Editing a minibinder against a bacteriophage head-tail adaptor

The target is a bacteriophage head-tail adaptor from Clostridium.

Target sequence: MFSYFYNKEVYTITKTKVKNDLGQLVESYSKDKSFKADIQSLTEKSMTRTWGRNLEATLEMYTDIALKVDDIVLYNNETYVIEARVNWDSYSIYALKECDINVTK

Starting minibinder, 72 residues: SKYEEEIKKIVYELVHDYSSIILKNPDDKEIKKIKDDLLKIMEKALKKGDKESLDELEKVRPNVEEIVKKNQ

Predicted complex (target, then binder):
């Protein structure tokens, strides 16, 4: 439904284990699928009306893509973890918190 | 058009308001039914983008506001 407003490109992030130069299995984060979303800054008003006071999220994301709390996405070269979700069936609203991970392109 | 922008603004407000009710009552069948009805009205308004759609959307706002007040 809100697809008329989905004008931002977002990537899902896949966590895998790969061998480094020393032969050790380490976690690697890479871009997976791209999708379109609408992304808005979380305001104090939106935080109060929708999400509650305990969230650390700075953005909210509207998309048709089904994601879970703790999934990681890449937007505007920044990684975000999904802190909360509201399901409207045909789409969902996600609260996005910045996280500090390195993504291999 | 100016109707399309106002419709978008109202739709986001309705979604924010009603999302709080969904979060507080995730398994309530009546809340889910009202959500479905609200989705239909909002989708129609976004597609048509005309004055009639805006007026219909404006009729829904007080109903949602009342539900929010009841569910604090």
């Amino acid at each position: 439904m809100f697809s008329y407003f989905y004008n931002k490109e977002v990537y899902t992030i896949t966590k895998t284990k790969v061998k480094n130069d020393l032969g050790q299995l380490v976690e690697s984060y890479s871009k997976d699928k791209s999708f379109k979303a609408d992304i808005q800054s979380l305001t104090e008003k939106s935080m109060t009306r929708t999400w509650g006071r305990n969230l650390e999220a700075t953005l909210e994301m509207y998309t048709d893509i089904a994601l879970k709390v703790d999934d990681i996405v890449l937007y505007n070269n920044e990684t975000y973890v999904i802190e909360a979700r509201v399901n409207w069936d045909s789409y969902s609203i996600y609260a996005l918190k910045e996280c500090d991970i390195n993504v291999t392109k | 058009s100016k109707y399309e922008e106002e419709i978008k603004k109202i739709v986001y407000e309705l979604v924010h308001d009603y999302s709080s009710i969904i979060l507080k009552n995730p398994d309530d069948k009546e809340i889910k039914k009202i959500k479905d009805d609200l989705l239909k009205i909002m989708e129609k308004a976004l597609k048509k983008g005309d004055k009639e759609s805006l007026d219909e959307l404006e009729k829904v706002r007080p109903n949602v506001e009342e539900i929010v007040k009841k569910n604090q």

The site includes the target's aromatic F2, F5, W88 and Y91, along with charged D38, R49, E60 and D89. The binder meets it with helices 1 and 2. All structures and binding effects here, however plausible, are computed rather than measured. Each step edits the best binder so far, called the reference, and is compared with it. Residues belong to the binder unless marked as the target's.

Step 1 makes D36K and D37L in helix 2. D36 lies near the target's similarly charged D89, while D37 has no steady contact. Does the pair strengthen or weaken the complex?

Result: It strengthens the predicted complex and becomes the reference. K36 only grazes target D89 and L37 makes no lasting contact, so relief of charge repulsion is a plausible reason, though neither edit is tested alone.

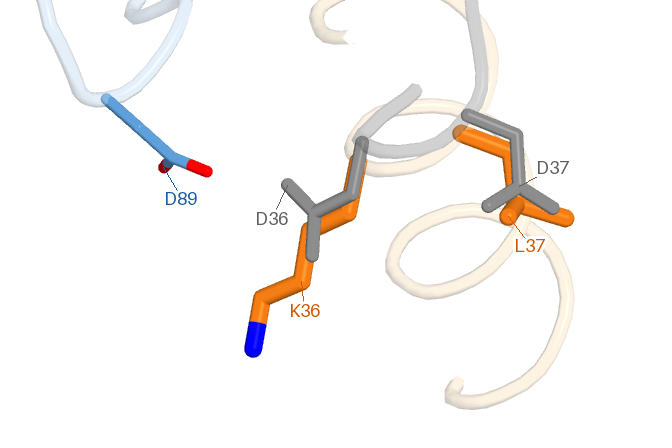
D36K and D37L with target D89, showing old side chains in gray, new ones in orange and target residues in blue. Each close-up shows one of several predicted models, with close polar atoms joined by dashes; only those that persist from model to model count as bonds in the text.

Step 2 makes V15Y and E43F. In helix 1, V15 nestles against target F2, W88 and I93. In helix 2, E43 touches target M1 and hydrogen-bonds to target S90. Is this a worse binder than the reference?

Result: Yes, it is predicted to bind far worse, and is dropped. It has no reliable placement. Tyrosine may be too large for valine's space, and phenylalanine cannot supply glutamate's hydrogen bond.

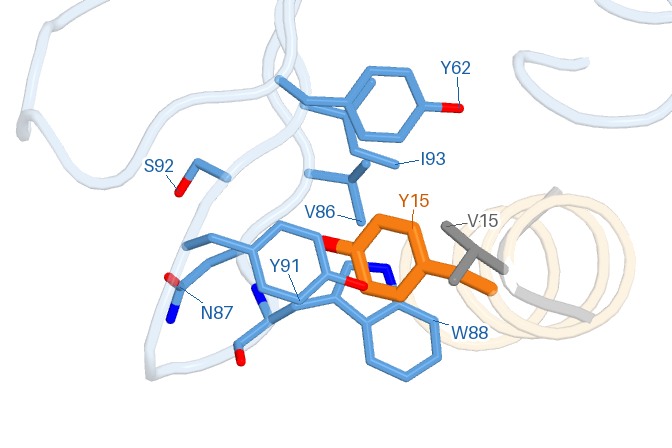
V15Y overlaid on the earlier pose, with target Y62, W88, Y91 and I93.

Step 3 combines V15P, Y18W and L46I. V15 and Y18 both touch target W88, while L46 in helix 2 meets target F2 and F5. Can these edits be regarded as beneficial?

Result: No, they are predicted to be highly detrimental, and the reference stays. The binding geometry is uncertain. Proline is a natural suspect because it lacks the backbone NH that helps hold a helix together.

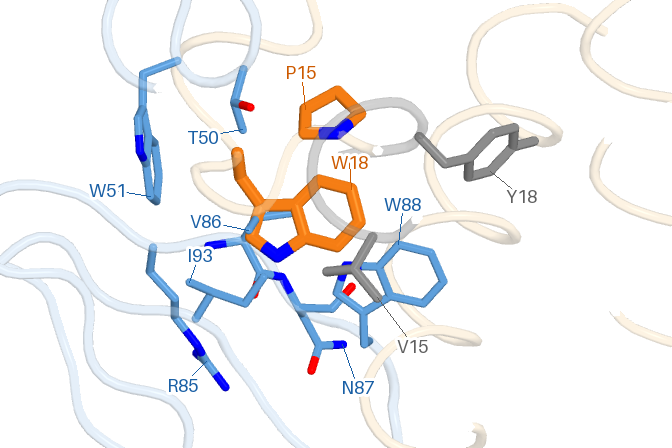
V15P and Y18W overlaid on the earlier pose, with target V86, W88 and I93.

Step 4 reverses two charges with K8E and E43K. K8 in helix 1 rests on target F5, and E43 contacts target M1 and S90. Would binding get stronger?

Result: No, it is expected to weaken instead, so neither edit stays. No clear pose emerges. E8 might be repelled by target D38, or lysine might be a poor partner for target S90.

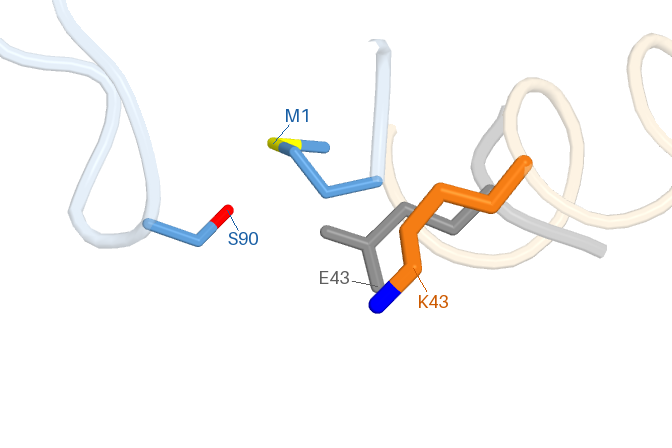
E43K with target M1 and S90.

Step 5 makes D17E and S20D in helix 1. D17 forms a salt bridge with target R49, and S20 lies against target T50. Is binding lower or higher afterward?

Result: Lower, as modelled, and the pair is discarded. The new contacts cannot be trusted, but pressing a charged aspartate against target T50 could cost it favorable interactions with water.

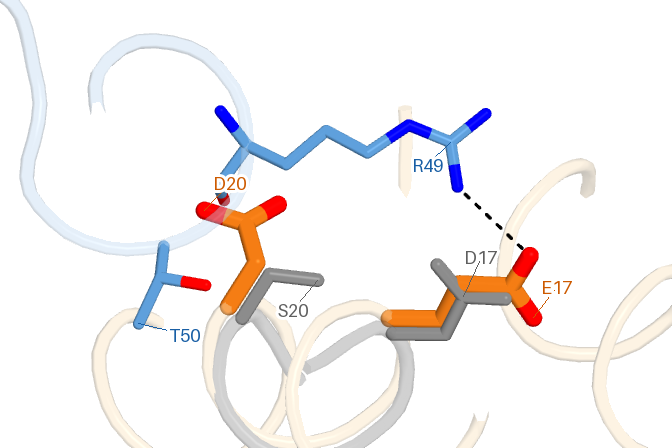
S20D and D17E with target R49 and T50.

Step 6 brings S20T, L23I and K36E. S20 touches target T50, L23 near the end of helix 1 meets target W51 and V86, and K36 brushes target D89. Do these edits compromise binding?

Result: Yes, predicted binding is compromised, and the reference holds. With no dependable pose, the reasons are tentative. E36 returns a negative charge near target D89, while threonine and isoleucine branch close to the backbone and may fit less well.

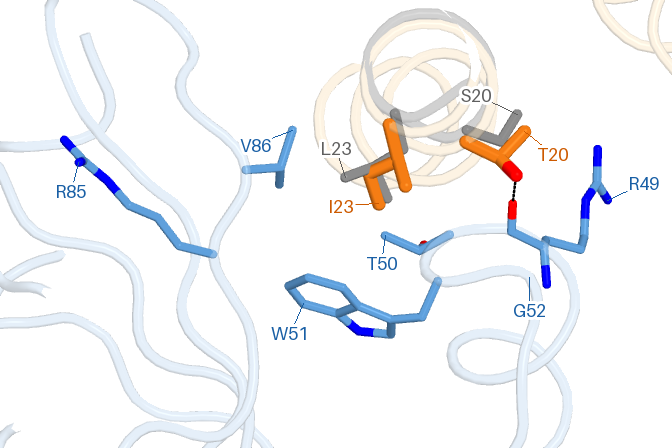
L23I and S20T with target T50, W51 and V86.

Step 7 makes E4D, S19P and L23Y in helix 1. E4 has no stable contact, S19 touches target V86 and hydrogen-bonds to target W88, and L23 rests on target W51 and V86. Does this strengthen or weaken the complex?

Result: It greatly weakens the predicted complex and is rejected. The binder finds no convincing position. Proline removes serine's hydroxyl and may distort the helix, although the bulkier Y23 could also contribute.

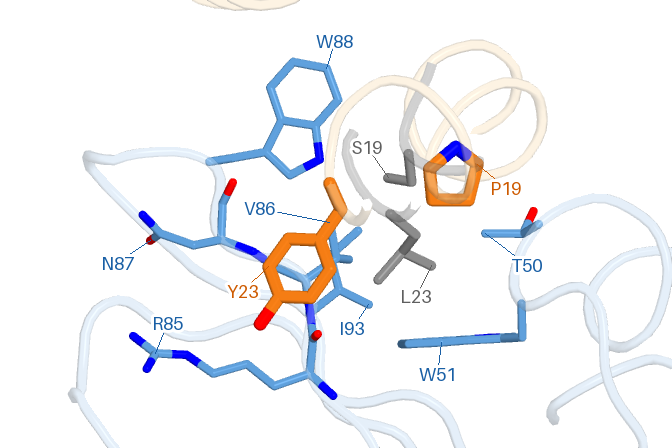
L23Y and S19P overlaid on the earlier pose, with target W51, V86 and W88.

Step 8 tries Y12H, D17I and S19D. Y12 in helix 1 hydrogen-bonds to target D38 and leans on target Y62. D17 pairs with target R49, and S19 bonds to target W88. Is the binder worse for these edits?

Result: Yes, its computed binding is far worse, and none is kept. Its placement is unresolved. Three polar interactions are put at risk together, so the loss cannot be assigned to one.

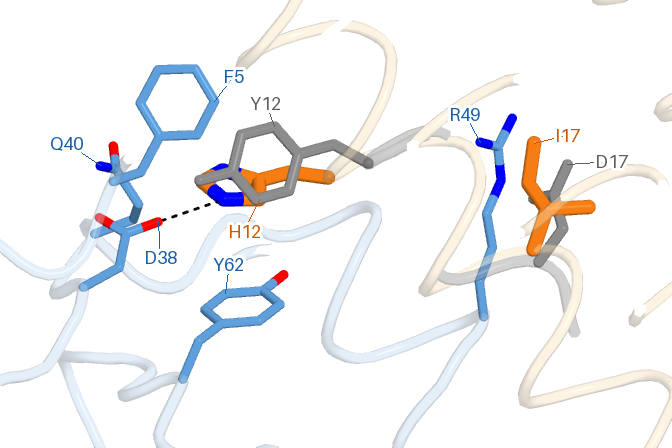
Y12H and D17I with target D38, R49 and Y62.

Step 9 combines E4M, Y18W and L46I. E4 lacks a steady partner, Y18 touches target W88, and L46 meets target F2 and F5. Can this set be regarded as beneficial?

Result: Yes, it is predicted to be beneficial and becomes the reference. M4 reaches target Y4 and F5, I46 covers target M1, F2, Y4 and F5, and W18 stays against target W88. Elsewhere, K8 gains a salt bridge to target D38, Y12 adds target F5 and Q40, and E43 leaves target M1. Fuller hydrophobic coverage of the target's N-terminal patch probably helps. Since Y18W and L46I also appear in step 3, suspicion there falls more firmly on V15P.

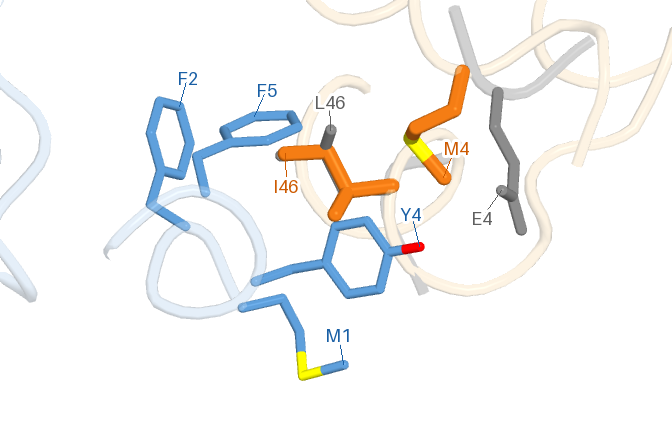
L46I and E4M with target M1, F2, Y4 and F5.

Step 10 makes I10L, V15P and I21L in helix 1. Neither isoleucine contacts the target consistently, whereas V15 sits among target F2, W88 and I93. Would binding get stronger?

Result: No, it is predicted to weaken sharply, and the reference is unchanged. No trustworthy arrangement appears. The leucine edits are conservative, leaving proline in mid-helix as the likeliest cause.

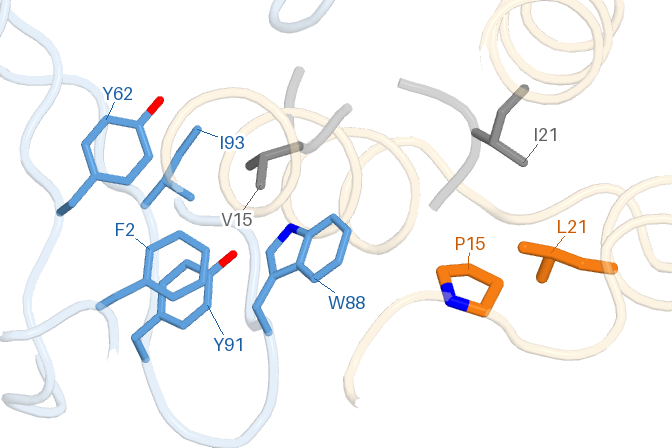
V15P and I21L overlaid on the earlier pose, with target F2, W88 and I93.

Step 11 pairs V15P with N63I. V15 touches the same hydrophobic cluster, and N63 in helix 3 has no regular target contact. Is binding lower or higher afterward?

Result: Much lower in the prediction, so both edits are dropped. The pose is again uncertain. V15P now accompanies a large loss with three different sets of partners, suggesting that this helix must stay regular.

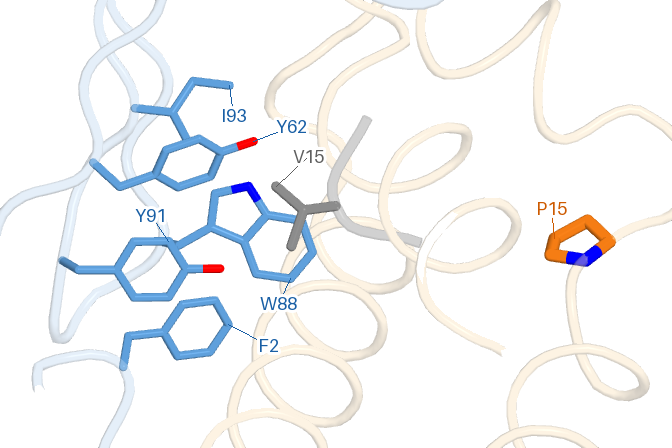
V15P overlaid on the earlier pose, with target F2, Y62, W88, Y91 and I93.

Step 12 makes K8Y and V15L. K8 touches target F5 and pairs with target D38, while V15 meets target F2, W88 and I93. Does this compromise binding?

Result: Yes, modelled binding is severely compromised, and the reference stands. Y8 keeps target F5 but loses the salt bridge. L15 touches target W88 and Y91, giving up target F2 and I93. E43 regains target M1, but M4 loses target Y4, and Y12 loses target F2 and F5. The bulkier side chains may nudge helix 1 out of its seat, though their effects cannot be separated.

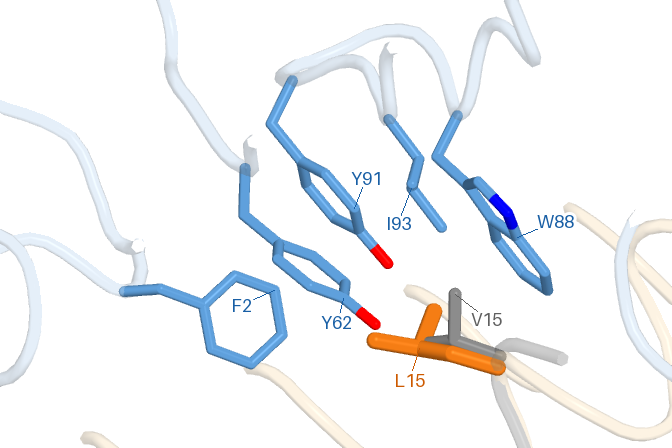
V15L with target F2, W88, Y91 and I93.

Step 13 makes I21L in helix 1 and N25Y in the following loop. Neither old residue has a steady target contact. Does the pair strengthen or weaken the complex?

Result: It strengthens the computed complex and is carried forward. Neither new residue engages the target consistently, and K36 loses a salt bridge to target D89 that it had acquired. The contacts do not explain this gain.

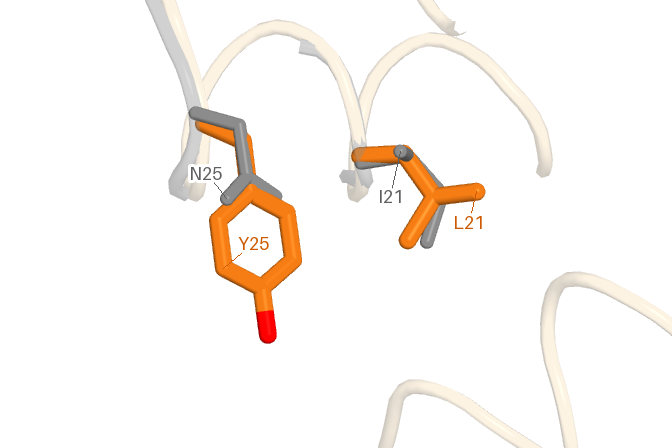
I21L and N25Y, with no target residue near enough to draw.

Step 14 makes W18F and K35F. Both old residues lie against target W88, and K35, in helix 2, also forms a salt bridge with target D89. Is this a worse binder than the reference?

Result: Yes, it is predicted to bind worse and is set aside. F18 has no lasting contact, and F35 meets target Y91 instead. V15 also trades target W88 for target Y91, while H16 rearranges its contacts. Uncovering the target's tryptophan and losing the charge pair probably both matter.

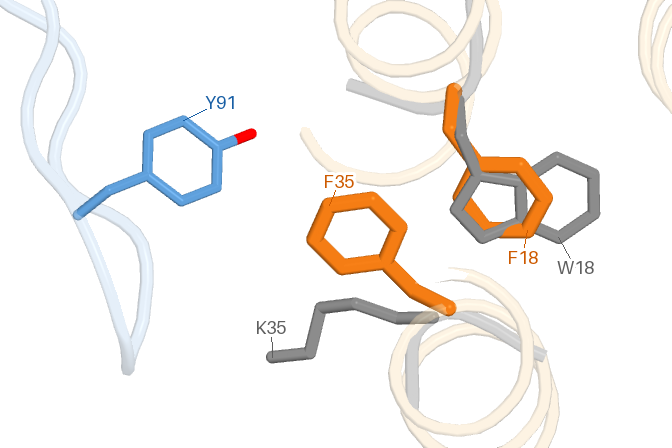
K35F and W18F with target Y91, the old binder overlaid on the new pose.

Step 15 makes I10L and D17E. I10 has no stable target contact, and D17 pairs with target R49. Can these edits be regarded as beneficial?

Result: Yes, they are predicted to be beneficial, and both join the reference. Neither L10 nor E17 holds a steady contact here, so the interface offers no explanation. Both favor helices more than the residues they replace, which may help. This also makes S20D the likelier culprit in step 5.

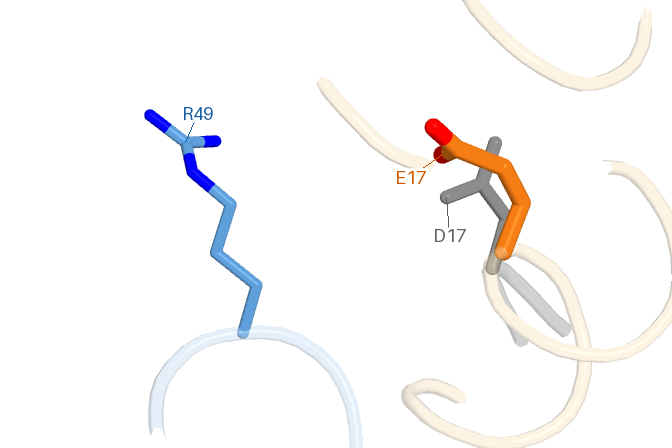
D17E with target R49.

Step 16 brings K8H, K35N and L39S. K8 contacts target F5 and D38, K35 contacts target W88 and D89, and L39 in helix 2 rests on target F2 and Y91. Would binding get stronger?

Result: No, it is expected to weaken greatly, and the edits are discarded. The binder cannot be placed with confidence. These shorter polar side chains probably sacrifice both salt bridges along with hydrophobic packing.

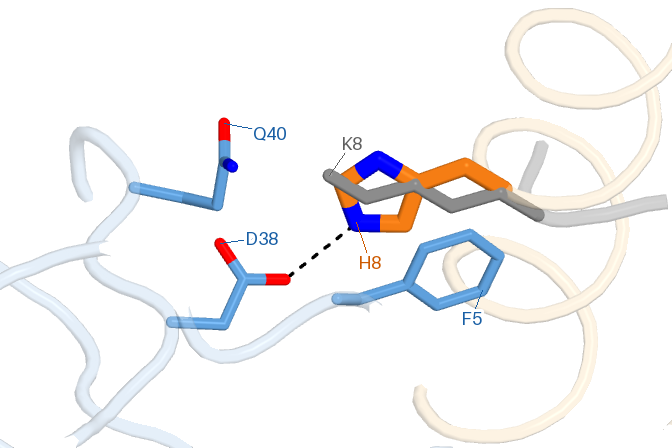
K8H with target F5, D38 and Q40.

Step 17 makes L14I, H16K and N63I. H16 in helix 1 hydrogen-bonds to target S46, E60 and Y62 and has a backbone hydrogen bond with target T50. L14 and N63 lack steady target contacts. Is binding lower or higher afterward?

Result: Higher, by prediction, and all three edits are kept. K16 retains the bond with target T50 and exchanges the others for a salt bridge to target E60. Y12 gains contact with target F2, while I14 and I63 have no regular target partners. The charge pair may outweigh the lost hydrogen bonds, but H16K is not tested alone.

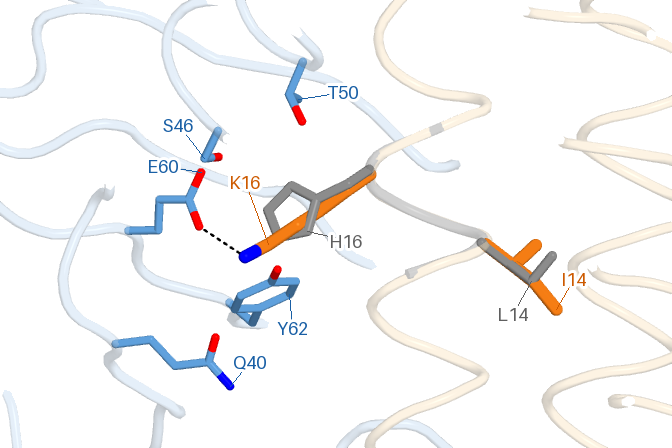
H16K and L14I with target S46, T50, E60 and Y62.

The step 17 design is the best overall, with a confidently modelled interface and far better predicted binding than the start. It carries E4M, I10L, L14I, H16K, D17E, Y18W, I21L, N25Y, D36K, D37L, L46I and N63I.

Final sequence: SKYMEEIKKLVYEIVKEWSSLILKYPDDKEIKKIKKLLLKIMEKAIKKGDKESLDELEKVRPIVEEIVKKNQ

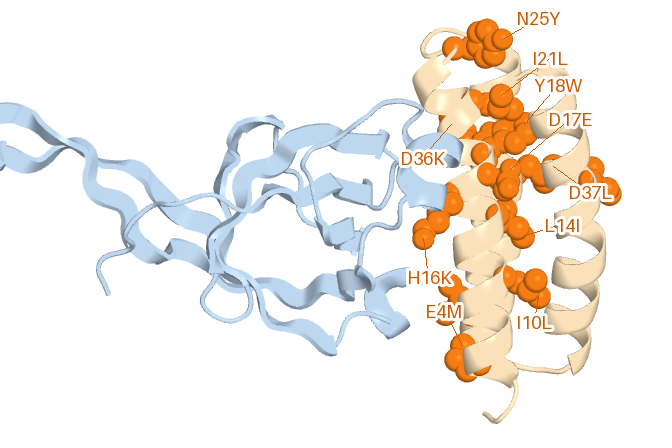
The final complex, with the target pale blue, the binder pale orange and side chains that differ from the start as orange spheres.

What does this target want from a binder? Because the edits come in groups, preferences at single positions are inferences. The predictions favor hydrophobic cover for two patches. Target W88 is surrounded by V15, W18, I22, K35, L38 and M42, with a hydrogen bond from the small S19. The target's N-terminal aromatics are covered chiefly by M4, V11, Y12 and I46. Leucines at 23 and 39 extend the packing to target W51 and Y91, respectively.

Around these patches, the predictions favor complementary charges: lysines at 8, 16 and 35 facing target D38, E60 and D89, and an acid at 17, where glutamate does pair with target R49 in the final model. Y12 and E43 add hydrogen bonds to target D38 and S90. The predictions also favor keeping a compact valine at 15 and serines at 19 and 20, while avoiding proline within helix 1, larger side chains at 15, replacement of K8 or K35, and a negative charge at 36 beside target D89.